Swapping residues in a nanobody against an XRE-family regulator

An aspartate sits in a short loop between two helices of the target, offering a negative charge beside a patch of leucines and a phenylalanine. The target is a DNA-binding transcriptional regulator with an XRE-family helix-turn-helix domain, from Microbacterium, and the binder is a nanobody. All structures and outcomes here come from computation, not from an experiment.

Target sequence, possibly one domain of the protein: MWSRLEAQQFGARVRQLRTQSDLTQEQLAQLVGLTQNHVQLLEAGRNSSKADGPASNPRMTTVYRIADAFGLTPHDLLPAGSATPEE

Starting nanobody: QVQLVESGGGLVQAGGTLKLSCAASGSISSLLMIAWYRQAPGKQRELVASIFQGGSSVYADSVKGRFTISKDNAENTLYLRMNSLKPEDTAVYYCKALPLERRDLIQYWGQGTQVTVSS

Modelled complex:
């Protein structure tokens, strides 16, 4: 299930890949066809700048664009939550 | 383990062209990223251009349209073609390899090659 935890884990993974690659948020945004603000929100696990706002819920096309840019698969980016046997 | 050796630097007049090479001791096809950085005297090292495992490239704004990054996986070599060189491009240019296994935080750097652009 996609929750705030999954959104934060996805965001932390994207931030990790970006910072390890020495990319600015703007450079990542240009690479994957997003705005810089959208990248900032995804990395924070948020859907808006409001601190108590809803968690991010990235579209699968966004996940695929990010994975393709790094030469990874969506599996390399997505948290394992919705695929766990406990579901 | 990846060892990186840069070559192709030198003195060139403004407007000139150079092609830098970075020879890797191991396969570059399995790296997350391989890239060129540069460091001018008294400045911090900066990313010039990078190429990712999937073939996507990123360029610093200061070099877009003038520099082209490419790699040859069969020869394990990274290239940087530098056109329309400016005095501001004067720096030591370094090759960097970032392995796919990110938990190790191991980055591999070359020794650098000097590029000097005169007026």
């Amino acid at each position: 299930m996609w929750s705030r935890l999954e959104a934060q884990q996805f965001g932390a993974r994207v931030r990790q890949l970006r910072t390890q690659s020495d990319l600015t948020q703007e450079q990542l945004a240009q690479l994957v066809g997003l705005t810089q603000n959208h990248v900032q929100l995804l990395e924070a696990g948020r859907n808006s700048s409001k601190a108590d706002g809803p968690a991010s819920n990235p579209r699968m096309t966004t996940v695929y664009r990010i994975a393709d840019a790094f030469g990874l698969t969506p599996h390399d980016l997505l948290p394992a939550g919705s695929a766990t046997p406990e579901e | 383990q990846v060892q990186l050796v840069e070559s192709g630097g030198g003195l060139v007049q403004a407007g000139g062209t150079l092609k830098l090479s970075c020879a890797a001791s191991g396969s570059i096809s399995s790296l997350l990223m391989i890239a060129w950085y540069r460091q001018a005297p008294g400045k911090q090292r900066e990313l010039v251009a990078s190429i990712f495992q999937g073939g996507s490239s990123v360029y610093a704004d200061s070099v877009k349209g003038r520099f082209t990054i490419s790699k040859d996986n069969a020869e394990n070599t990274l290239y940087l073609r530098m056109n329309s060189l400016k005095p501001e491009d004067t720096a030591v240019y370094y090759c960097k390899a970032l392995p796919l296994e990110r938990r190790d935080l191991i980055q591999y750097w070359g020794q650098g090659t000097q590029v000097t652009v005169s007026s």

Numbering is sequential along each chain, with no antibody scheme. At the start, binder Y37 and K96 hold that aspartate, target D22, while binder L32 and F52 cover the hydrophobic patch. Each step swaps binder residues in the incumbent, the best design so far.

Step 1 swaps F to Y at position 52 and R to K at position 102. F52, in CDR2, rests against target S21, L23, L31 and F70, while R102, in CDR3, grazes target Q20. The pair is predicted to disfavor binding. The variant has no reliable pose, but the added hydroxyl may suit the greasy patch poorly.

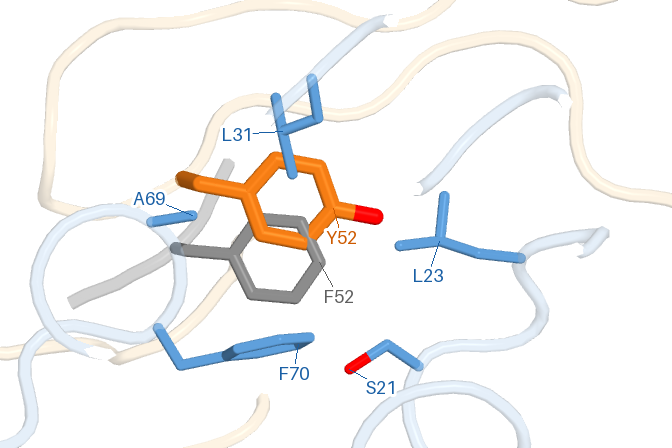
F to Y at position 52, with the old side chain gray, the new one orange, and target S21, L23, L31, A69 and F70 blue. Throughout, dashed lines are the polar contacts of just the one model drawn; the text follows the consensus of the predictions, so the two can differ.

Step 2 swaps G to F at position 54 in CDR2, with L to I at position 98 and L to G at position 100 in CDR3. G54 skims target D68, F70 and G71, L98 leans on target Q20, and L100 brushes target L72. Predicted affinity declines from the incumbent's. No dependable pose emerges, so added bulk in one loop and altered packing in the other are both possible causes.

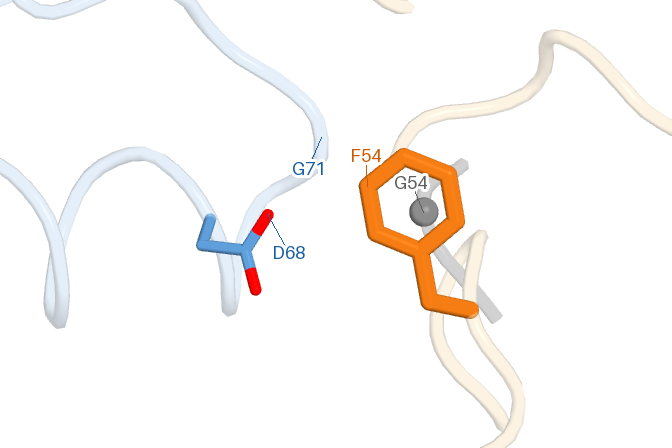
G to F at position 54, beside target D68 and G71.

Step 3 swaps F to N at position 52, Q to M at position 53 and R to K at position 102. F52 covers the patch, Q53 hydrogen-bonds to the target G71 backbone, and R102 grazes target Q20. With these swaps made, the incumbent is expected to remain by far the better binder. The pose is uncertain, though losing both an aromatic ring and a hydrogen-bonding amide plausibly hurts.

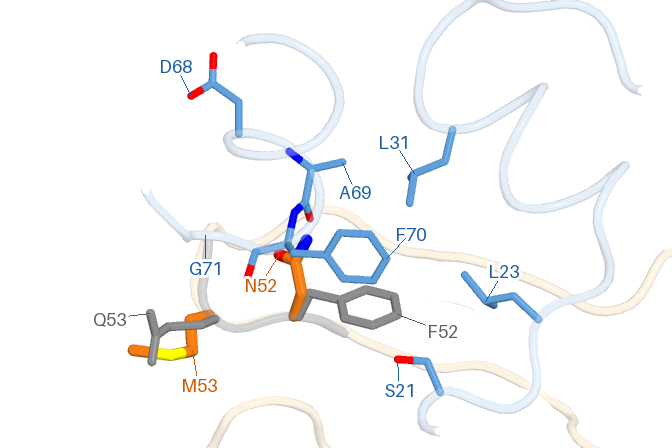
F to N at position 52 and Q to M at position 53, overlaid on the earlier pose near target L23, F70 and G71.

Step 4 swaps L to F at position 105, where the CDR3 leucine only just reaches target Q20. The modelled complex becomes more stable, and this variant is the new incumbent. F105 lies against target Q16, L17 and Q20, and binder L100 settles onto target L72. The broad ring probably covers helix surface that leucine leaves open.

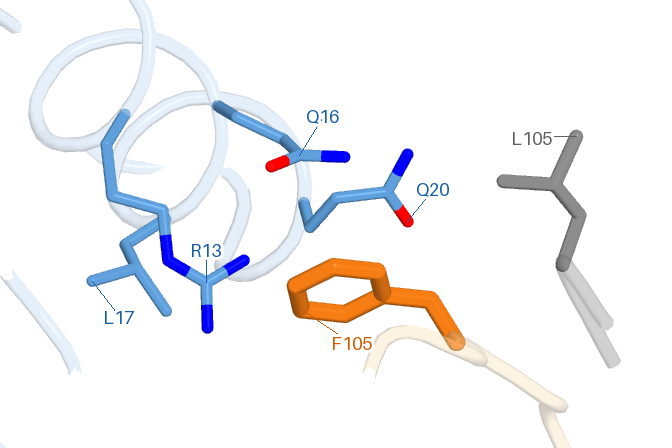
L to F at position 105, with target R13, Q16, L17 and Q20.

Step 5 swaps V to I at position 58 and F to L at position 105. V58, in CDR2, touches target L23 and Q27, and F105 covers target Q16, L17 and Q20. The combination is predicted to disfavor binding strongly. I58 keeps valine's partners, whereas L105 retains only target Q20. That points to the missing ring, although the isoleucine may contribute.

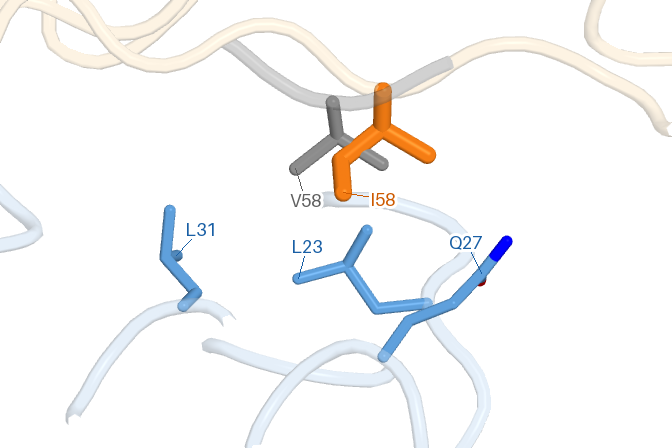
V to I at position 58, with target L23, Q27 and L31.

Step 6 swaps L to N at position 32, K to I at position 96 and L to F at position 98. L32, in CDR1, contacts target F70 and L72. In CDR3, K96 forms a salt bridge with target D22 and L98 meets target Q20. Computed affinity falls far below the incumbent's. The binder cannot be placed confidently, but removing the charge and making position 32 polar could weaken both parts of the site.

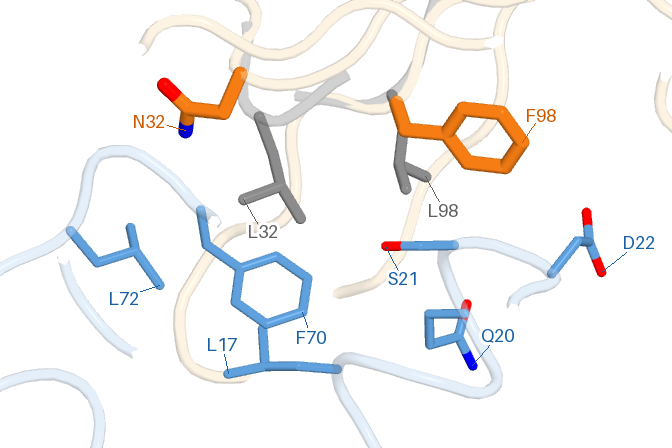
L to N at position 32 and L to F at position 98, overlaid on the earlier pose near target Q20, F70 and L72.

Step 7 swaps G to E at position 54, Y to H at position 59 and K to E at position 96. G54 skims target D68, F70 and G71, Y59 brushes target Q27, and K96 pairs with target D22. The incumbent is predicted to stay much the stronger binder. There is no trustworthy pose, but glutamates near two target aspartates suggest repulsion.

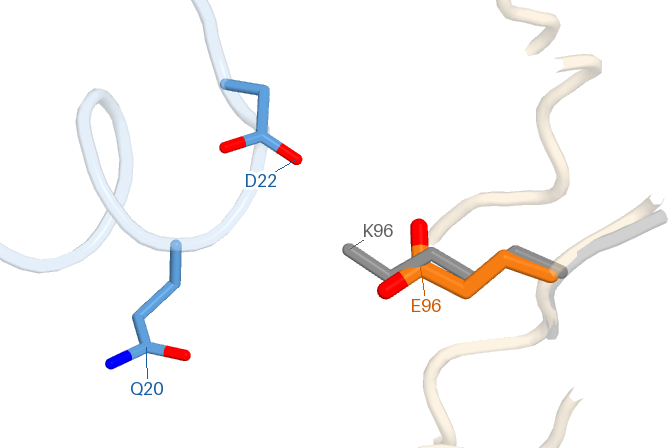
K to E at position 96, overlaid on the earlier pose beside target Q20 and D22.

Step 8 swaps L to T at position 32 and L to M at position 100. Both leucines touch target L72, and L32 also meets target F70. The complex is computed to be less stable. T32 stays on target F70 and hydrogen-bonds to its backbone, while M100 moves to target G71. Binder R102 gains a salt bridge with target D76, and binder K96 a bond to the target Q20 backbone. These polar gains may not repay the lost leucine packing on target L72.

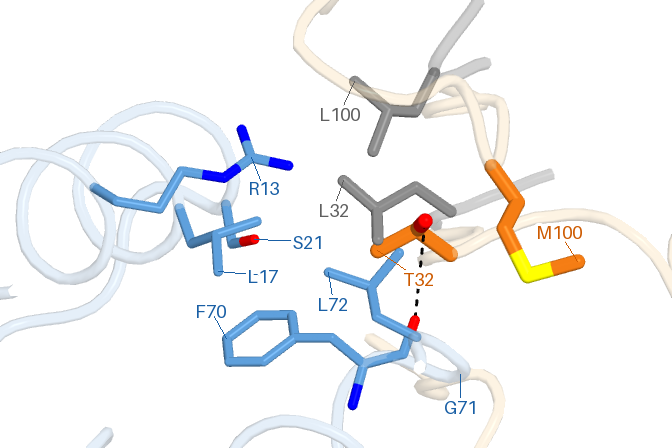
L to T at position 32 and L to M at position 100, with target F70, G71 and L72.

Step 9 swaps S to F at position 29 and S to R at position 30 in CDR1, with D to N at position 104 in CDR3. None of the old residues touches the target steadily. The trio is predicted to favor binding and is carried forward. R30 forms a salt bridge with target D76, while F29 and N104 make no lasting contact. Binder G54 and K96 gain hydrogen bonds to the backbones of target A69 and Q20, respectively. The new charge pair is a likely contributor, though it is not tested alone.

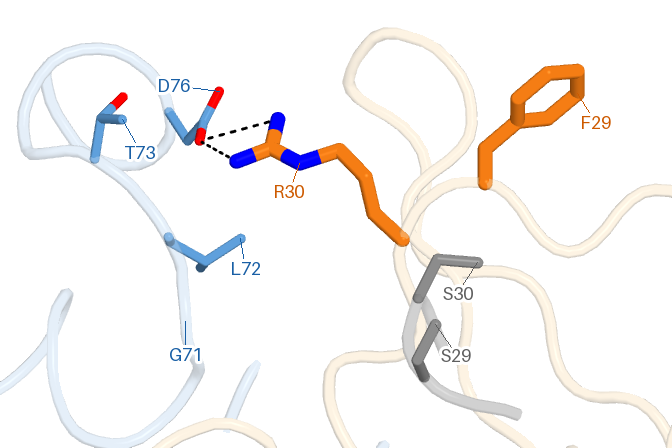
S to R at position 30 and S to F at position 29, with target L72, T73 and D76.

Step 10 swaps R to Y at position 30, F to E at position 52 and K to R at position 96. The old residues engage target D76, the hydrophobic patch, and target Q20 and D22, respectively. Predicted affinity drops steeply from the incumbent's. With no reliable pose, the likely costs are a lost salt bridge and a carboxylate facing nonpolar surface.

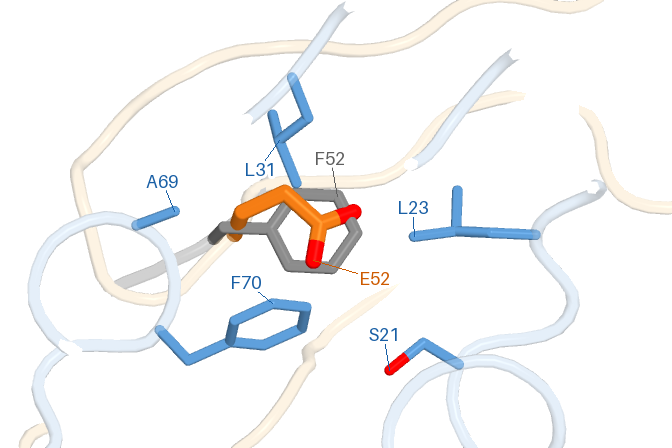
F to E at position 52, overlaid on the earlier pose among target S21, L23, L31 and F70.

Step 11 swaps L to E at position 32, G to R at position 54 and Q to E at position 107. L32 touches target F70 and L72, G54 bonds to the target A69 backbone, and Q107, in CDR3, bonds to target Q20. The variant is expected to roughly match the incumbent, which stays. E32 lies along target F70, G71 and L72, R54 forms a salt bridge with target D68, and E107 nearly lets go of target Q20. Gains and losses may cancel.

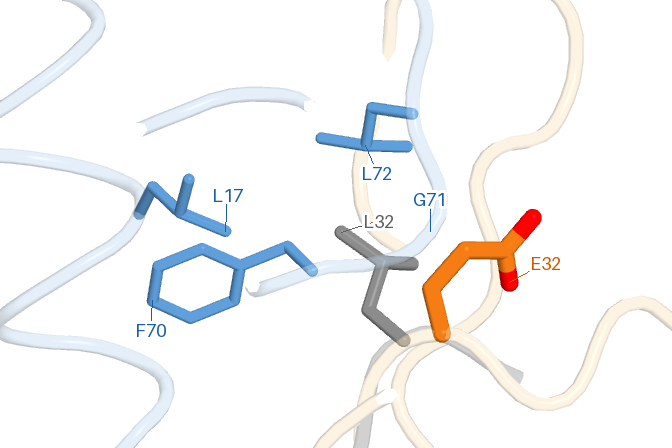
L to E at position 32, with target L17, F70, G71 and L72.

Step 12 swaps L to S at position 98 and F to I at position 105. L98 rests on target Q20 and S21, and F105 now spans target R13, Q16, L17 and Q20. The modelled complex is much less stable. S98 has no steady partner, I105 misses target R13, and binder G54 loses its backbone bond. The smaller side chains probably leave the helix underpacked.

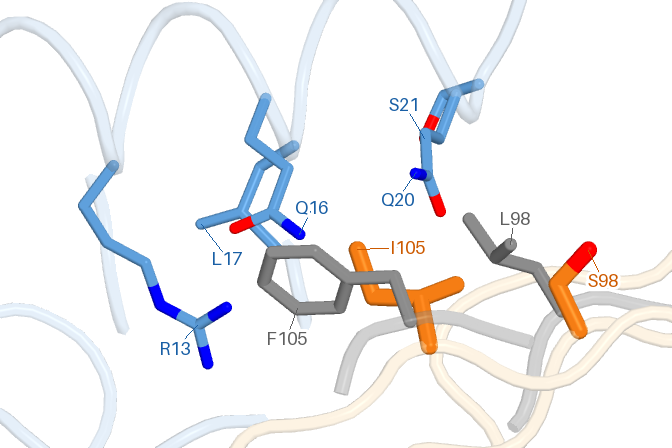
F to I at position 105 and L to S at position 98, with target R13, Q16, L17, Q20 and S21.

Step 13 swaps L to F at position 32 and F to W at position 52. The old residues share target F70 and cover the leucines around it. Together the swaps are predicted to weigh heavily against binding. No clear pose results. Both replacements are hydrophobic but larger, so crowding is a reasonable guess.

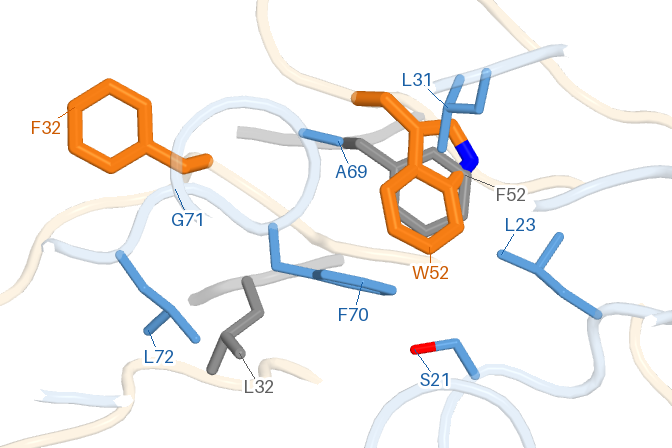
F to W at position 52 and L to F at position 32, with target L23, L31, F70 and L72.

Step 14 swaps F to N at position 105, where the ring lies along target R13, Q16, L17 and Q20. Computed affinity declines from the incumbent's. N105 hydrogen-bonds to target Q20, but the pose shifts, parting binder R30 from target D76 and binder F52 from target L31. The ring seems to help position the whole nanobody.

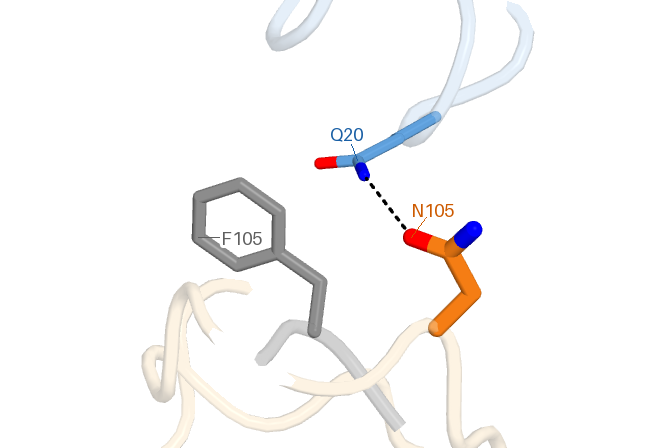
F to N at position 105 beside target Q20, with the old binder overlaid on the new pose.

Step 15 swaps P to L at position 99 and R to G at position 102, two CDR3 residues with no steady hold on the target. The variant is predicted to outperform the incumbent, and replaces it. Neither new residue makes lasting contact, so the contacts do not explain the gain. A change in loop flexibility is one possibility.

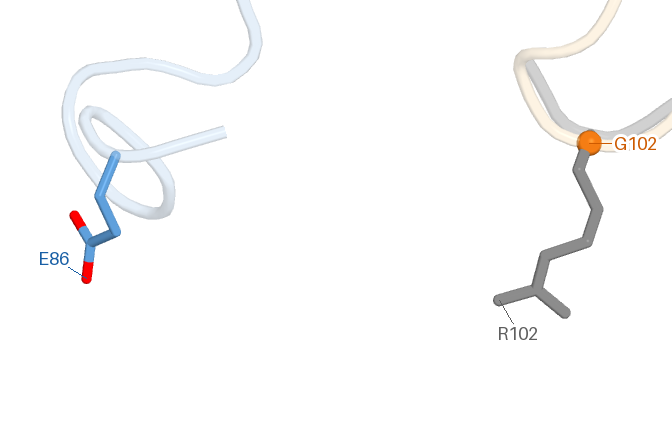
R to G at position 102, with target E86.

Step 16 swaps L to I at position 98, L to I at position 100 and F to L at position 105. L98 meets target Q20 and S21, L100 meets target L72 and D76, and F105 meets target R13, Q16 and L17. The complex is expected to be far less stable. The replacements lose target S21, D76 and R13, respectively, and binder G54 loses its backbone bond. A poorer CDR3 fit probably outweighs packing gained by binder L32 and V58.

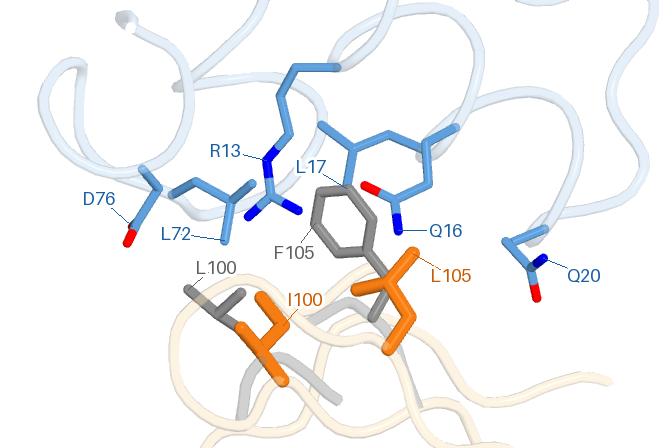
F to L at position 105 and L to I at position 100, with target R13, Q16, L17, L72 and D76.

Step 17 swaps I to L at position 28 and I to M at position 34 in CDR1, with I to V at position 106 in CDR3. None of these isoleucines contacts the target consistently. The predicted influence on binding is about neutral, and the incumbent stays. The replacements also lack steady contacts, which may be why these conservative changes are tolerated.

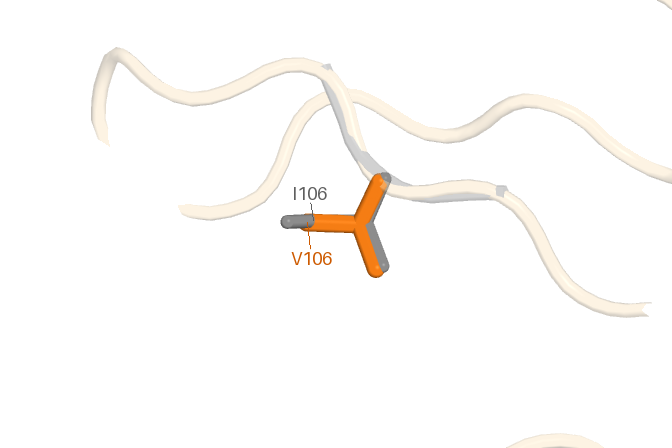
I to V at position 106, with no target residue near enough to draw.

The best design is the one from step 15, predicted to bind far better than the start. It carries F105 from step 4, F29, R30 and N104 from step 9, and L99 and G102 from step 15.

Final nanobody: QVQLVESGGGLVQAGGTLKLSCAASGSIFRLLMIAWYRQAPGKQRELVASIFQGGSSVYADSVKGRFTISKDNAENTLYLRMNSLKPEDTAVYYCKALLLEGRNFIQYWGQGTQVTVSS

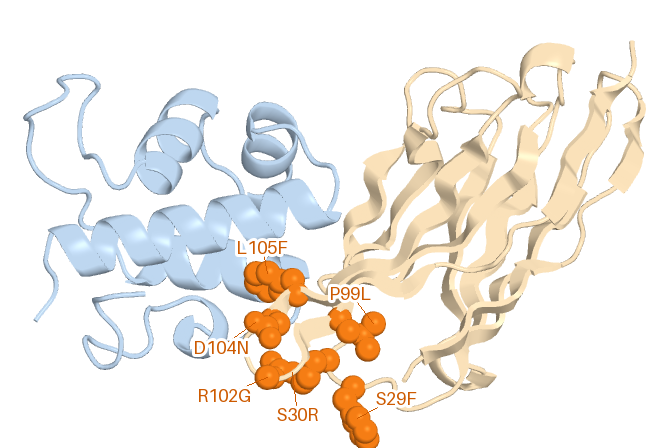
The whole final complex, with the target pale blue, the binder pale orange, and side chains that differ from the start as orange spheres.

The predictions favor a binder that combines well-fitted hydrophobic side chains with positive charges facing the target's aspartates. The clearest preference is phenylalanine at binder position 105, along target R13, Q16 and L17, where single swaps rank it above leucine and asparagine. Combined swaps suggest keeping binder F52 on target L23, L31 and F70, binder L98 on target Q20 and S21, and binder L100 on target L72. Position 32 appears to need enough length to reach target L72, which leucine and glutamate both supply.

The favored polar contacts are binder K96 and Y37 at target D22, and binder R30 at target D76. The predictions also favor binder L99 and G102 together, for reasons the contacts leave open. They argue against shrinking position 105, removing or reversing the charge at 96, replacing the leucines at 98 and 100, and putting a polar or larger residue at 52, though only the first of these is tested in isolation.